# Editing a helical minibinder against UDP-2,3-diacylglucosamine hydrolase

The surface this binder covers is a mostly helical patch of UDP-2,3-diacylglucosamine hydrolase from Sphaerotilaceae. Aromatic and aliphatic side chains fill its middle, bordered by arginines and by loops bearing acidic residues. The 94-residue minibinder lays its second helix across the patch, with its first helix alongside.

Target sequence: MTLAEERHVDAIAASAWTLPAHWQAVEFIADLHLAEDTPASLAALVTHLQHTDADAVLLLGDIFEVWIGDDSLAEPGSFEARAIAALMAALVAAQRTRARPLALAFLVGNRDFLFGPSACMAAGLQALVDPTVLIAPWGERLLVAHGDAWCLDDTAYQAFRTQVRSAAWQDSFLARPLAERRAIARQLREASEARKQSEGVESYGDLDDRAVRTALQQSGARTLVHGHTHRPARHDLGGGLSRWVLSDWHDLPGGHALQRADVLRWSATGLARRPPCGDNLS

Starting binder: GSAFSEAQKEFVDTLERVVDELAKKVERGDGDDRRLRSRAYNFQDILSMVIALFAADVSDSDSDDSSEFRRHLRRLRRAYRRVKRLARRFRRRR

Every structure and binding effect described here is predicted by computation, not measured. Each variant is compared with the parent sequence, meaning the best design up to that point.

## I46M and D60W

With I46M and D60W together in helix 2, the modelled interaction gets weaker. In the parent sequence, binder Ile46 rests against target Tyr157 and Phe160, while binder Asp60 sits near the similarly charged target Glu180.

Methionine is more flexible than isoleucine, and tryptophan removes a possible repulsion at the price of considerable bulk. The variant cannot be placed reliably on the target, so neither edit can be singled out. Both are dropped.

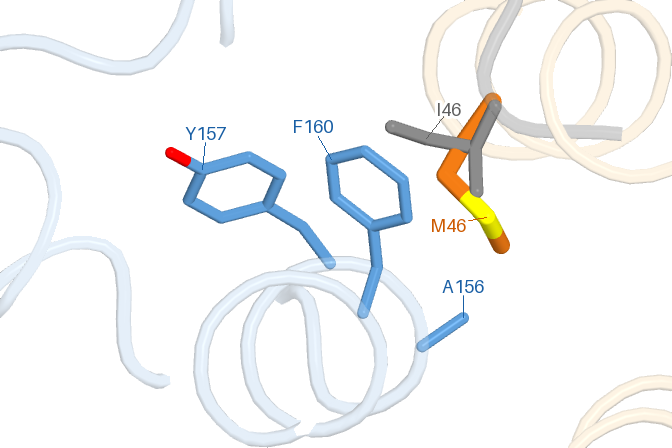
I46M is shown with the old side chain in gray, the new one in orange, and target Ala156, Tyr157 and Phe160 in blue. These views use one predicted model apiece and draw its polar contacts as dashes; some don't hold up in repeat predictions, and the text doesn't count them.

## M49V

M49V makes the modelled interaction stronger and is carried forward. Methionine and valine both meet target Phe160 and Leu188 from this spot on helix 2.

Valine may provide the same hydrophobic contact with less side-chain motion to give up. The gain comes even though binder Tyr41 loses its hydrogen bond to the backbone of target Glu199.

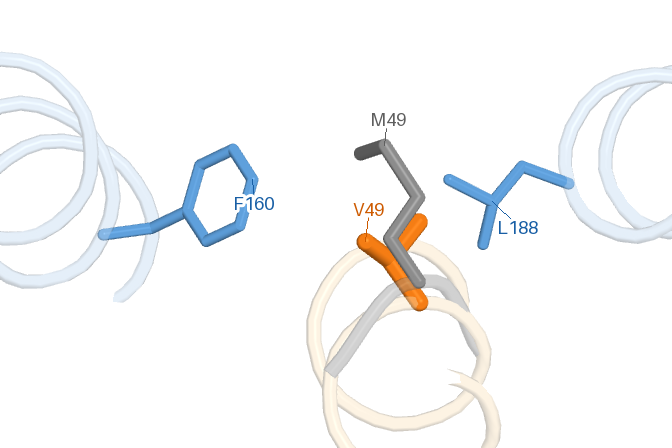
M49V is shown beside target Phe160 and Leu188.

## A7Y and Y41D

Pairing A7Y with Y41D leaves the modelled interaction much weaker, and neither is kept. Beforehand, binder Ala7 on helix 1 only grazes target Gln163, and binder Tyr41 on helix 2 leans on target Glu199.

No dependable arrangement emerges for this variant. Aspartate could be repelled by the acidic loop, or the new tyrosine could crowd helix 1 against the target, but the two effects cannot be separated.

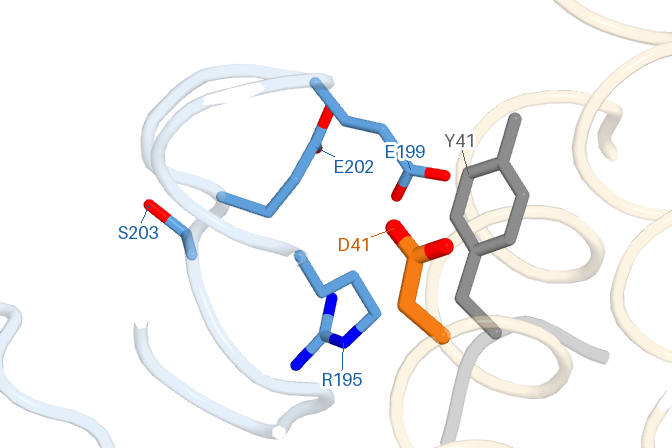
Y41D is shown with target Arg195, Glu199, Glu202 and Ser203.

## N42R

The modelled interaction gets stronger with N42R, which joins the parent sequence. Binder Asn42, on helix 2, makes a hydrogen bond to target Asp154. Arginine replaces that with a salt bridge, lies against target Asp154 and Tyr204, and hydrogen-bonds to the backbone of target Ser203.

A long, positive side chain seems well suited to reaching both loops. That apparently outweighs the loss of packing between binder Arg39 and target Asp153.

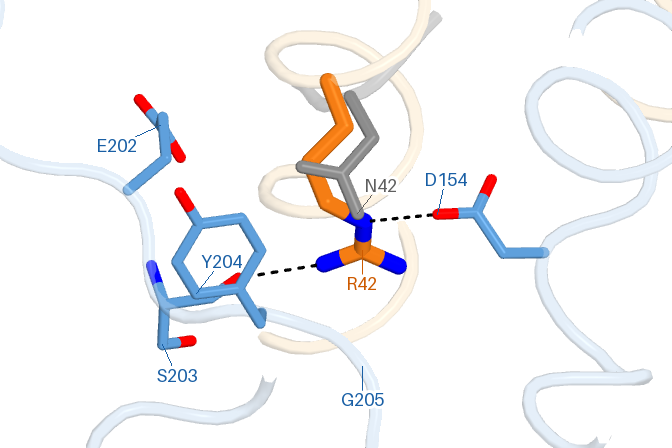
N42R is shown among target Asp154, Glu202, Ser203, Tyr204 and Gly205.

## R39Y

R39Y leaves the modelled interaction about the same. Binder Arg39, on helix 2, now only brushes target Asp153 and Thr155. Tyrosine settles against target Asp154 and Ala156 and forms hydrogen bonds with Thr155 and the Ala156 backbone.

These extra contacts bring no clear benefit, perhaps because they only offset the removal of a positive charge near the aspartates. Arg39 stays.

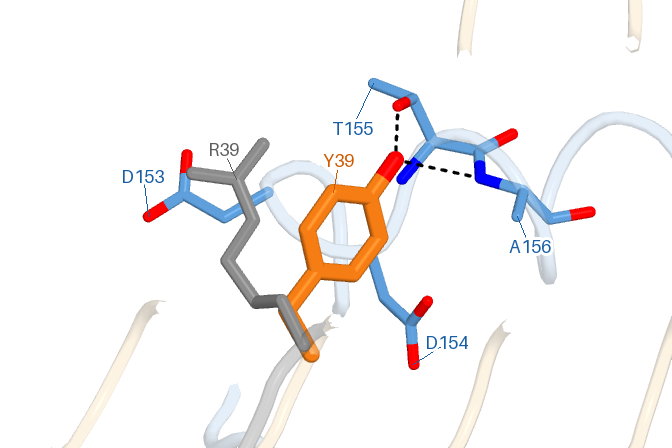
R39Y is shown next to target Asp153, Asp154, Thr155 and Ala156.

## F11W and R39H

Combining F11W and R39H makes little difference to the modelled interaction. On helix 1, binder Phe11 covers target Ala159, Phe160 and Gln163, and tryptophan trades the Ala159 contact for one with Trp169. Binder His39 rests on target Asp153, which arginine only skims.

Elsewhere, binder Leu15 gains contact with target Ala156, and binder Phe43 with Asp154 and Thr155, while binder Val50 parts from Phe160. The gains and losses may cancel, and neither edit is adopted.

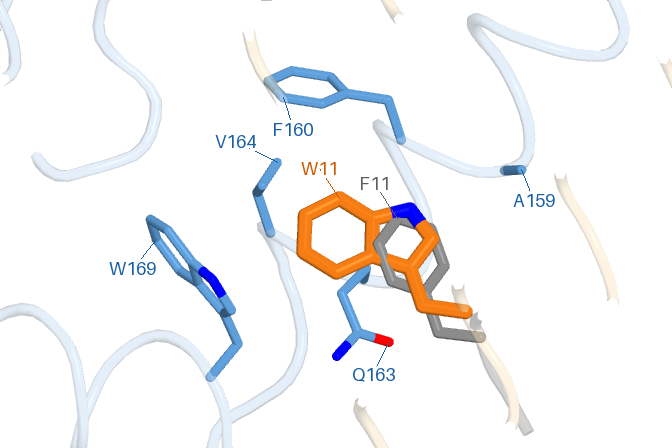
F11W is shown with target Ala159, Phe160, Gln163, Val164 and Trp169.

## L15M

L15M weakens the modelled interaction, so leucine remains. Binder Leu15, on helix 1, is just within reach of target Ala156 and Ala159, and methionine sits more firmly against Ala156.

However, binder Gln8 loses its hydrogen bond to target Gln163. That loss, along with methionine's flexibility, may cost more than the closer packing returns.

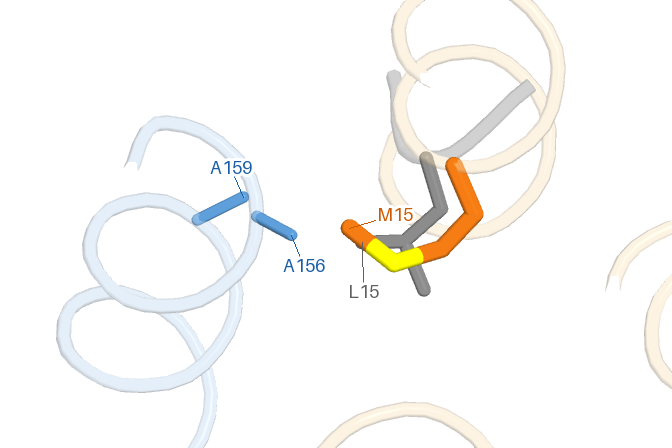
L15M is shown near target Ala156 and Ala159.

## I46N

After I46N, the modelled interaction is far weaker, and the edit is discarded. In the parent sequence, binder Ile46 nestles among target Ala156, Tyr157 and Phe160.

The variant's placement is too uncertain to describe new contacts. Asparagine is close to isoleucine in size, but its amide needs hydrogen-bond partners, which this largely nonpolar site probably cannot supply.

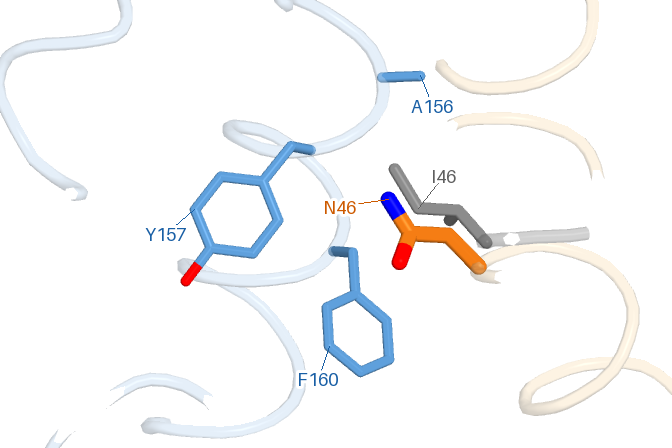
I46N is shown facing target Ala156, Tyr157 and Phe160.

## Q8R

Q8R gives a weaker modelled interaction and is not retained. Binder Gln8, on helix 1, hydrogen-bonds to target Gln163, whereas arginine makes only glancing contact with it.

Arginine apparently gives up the bond without offering useful packing in exchange. Its neighbour here is neutral, so it forms no salt bridge of the kind seen at binder position 42.

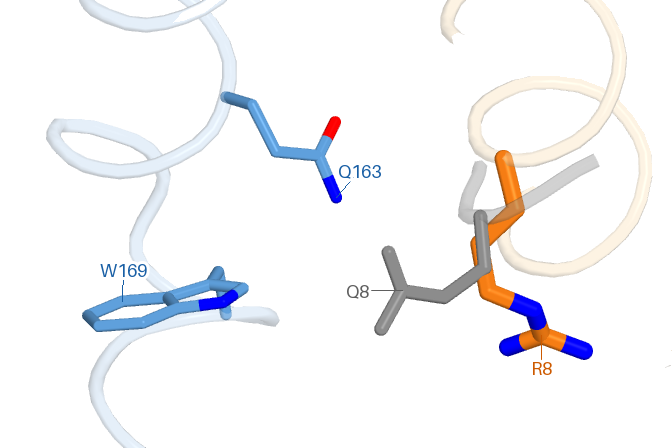
Q8R is shown alongside target Gln163 and Trp169.

## S48Q and A52I

Together, S48Q and A52I make the modelled interaction much stronger, and both enter the parent sequence. The original helix 2 residues hardly reach the target: Ser48 lies near target Leu188 and Arg195, and Ala52 near Leu188. Binder Gln48 now presses against target Ala191, and binder Ile52 against Gln187 and Leu188.

Target Arg195 also gains a hydrogen bond with binder Gln44 and a backbone hydrogen bond with binder Tyr41, while binder Leu15 closes on target Ala156. The larger side chains probably fill spare room along the target helix, though the credit belongs to the pair.

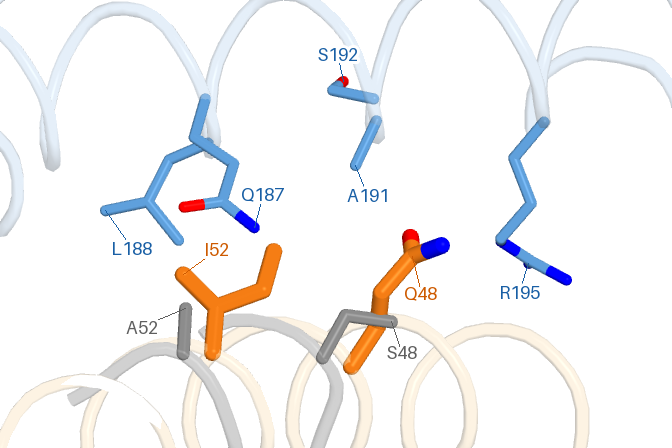
S48Q and A52I are shown against target Gln187, Leu188, Ala191, Ser192 and Arg195.

## Q8M and Y41F

The modelled interaction holds roughly steady with Q8M and Y41F. Binder Met8 exchanges the hydrogen bond to target Gln163 for packing. Binder Phe41 keeps tyrosine's backbone hydrogen bond with target Arg195 and its contact with Glu202, and adds packing against Arg195, Glu199 and Val201. Meanwhile, binder Phe4 loses contact with target Trp169.

The tyrosine hydroxyl looks dispensable, although one edit could be masking the other. The parent sequence is unchanged.

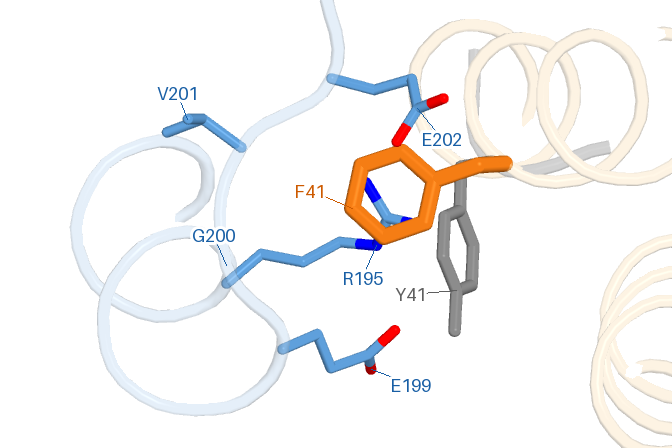
Y41F is shown by target Arg195, Glu199, Gly200, Val201 and Glu202.

## I46R

I46R sharply weakens the modelled interaction, and isoleucine is retained. Arginine still touches target Ala156 and Tyr157 and adds a salt bridge to Asp154, while binder Arg91 gains one to target Glu199. However, target Phe160 loses its packing with binder positions 46 and 50.

The likely lesson is that new salt bridges do not repay putting a charge where a nonpolar side chain covers an aromatic ring. This agrees with the I46N result.

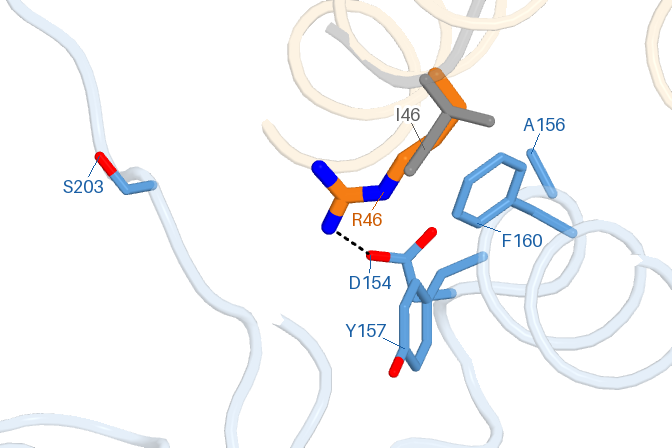
I46R is shown amid target Asp154, Ala156, Tyr157, Phe160 and Ser203.

## V50S

With V50S, the modelled interaction gets stronger, and the edit is kept. Binder Val50, on helix 2, lies against target Phe160, which the smaller serine scarcely reaches.

At the same time, binder Leu53 picks up Phe160 and binder Thr14 meets target Ala159. The serine's own contacts do not explain the gain, but removing bulk may let its neighbours settle closer.

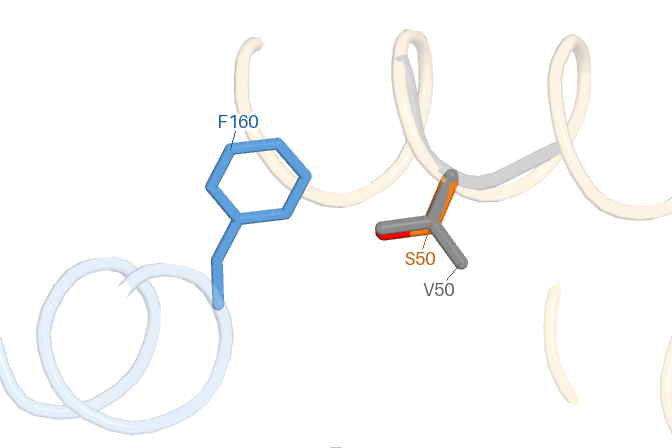
V50S is shown beside target Phe160.

## R91K

R91K has no appreciable effect on the modelled interaction. Binder Arg91, on helix 3, makes marginal contact with target Glu199, and lysine has no lasting contact at all. Keeping the charge at such a peripheral position probably disturbs little, and arginine stays.

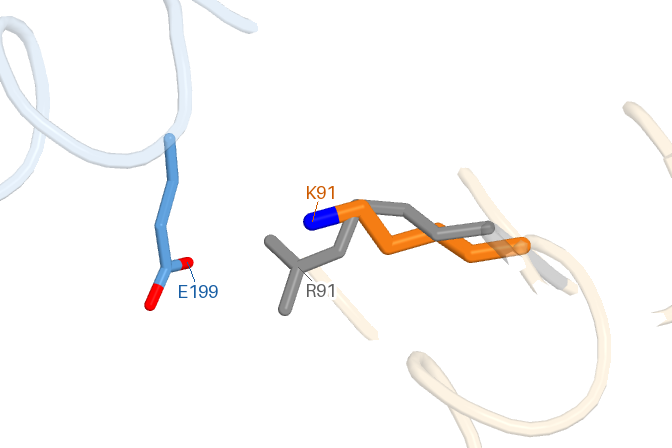
R91K is shown with target Glu199.

## The resulting design and what the predictions favor

The best design carries N42R, S48Q, M49V, V50S and A52I. Its modelled interaction is much stronger than that of the starting binder, and its interface is predicted with confidence.

Final binder: GSAFSEAQKEFVDTLERVVDELAKKVERGDGDDRRLRSRAYRFQDILQVSIILFAADVSDSDSDDSSEFRRHLRRLRRAYRRVKRLARRFRRRR

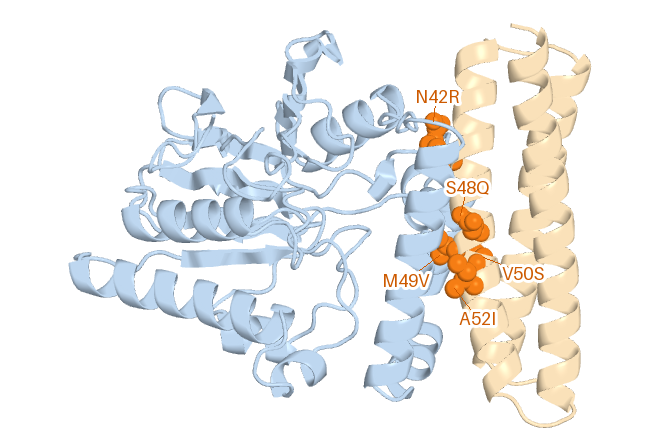
The final complex is shown with the target in pale blue, the binder in pale orange, and side chains that differ from the start as orange spheres.

At the centre, the predictions favor branched, nonpolar side chains on binder helix 2. Ile46 covers target Ala156, Tyr157 and Phe160, Val49 spans Phe160 and Leu188, and Leu53 meets Phe160 and Trp169. Binder Gln48 and Ile52 are favored as a pair for reaching the target helix from Gln187 to Arg195, while position 50 does better with a small serine than with valine. Helix 1 adds packing through Phe4, Phe11, Leu15 and Val18, plus a hydrogen bond from Gln8 to target Gln163.

Around the rim, the predictions favor complementary charges, most clearly binder Arg42 against target Asp154. Binder Asp45 also pairs with target Arg195, and binder Asp57 and Asp60 with target Arg176, although no variant isolates those contributions.

The main thing to avoid is a polar or charged residue at binder position 46. Arginine at 8 and methionine at 15 are also disfavored, as are the combinations A7Y with Y41D and I46M with D60W. Extra contacts alone, as at position 39, do not guarantee stronger predicted binding.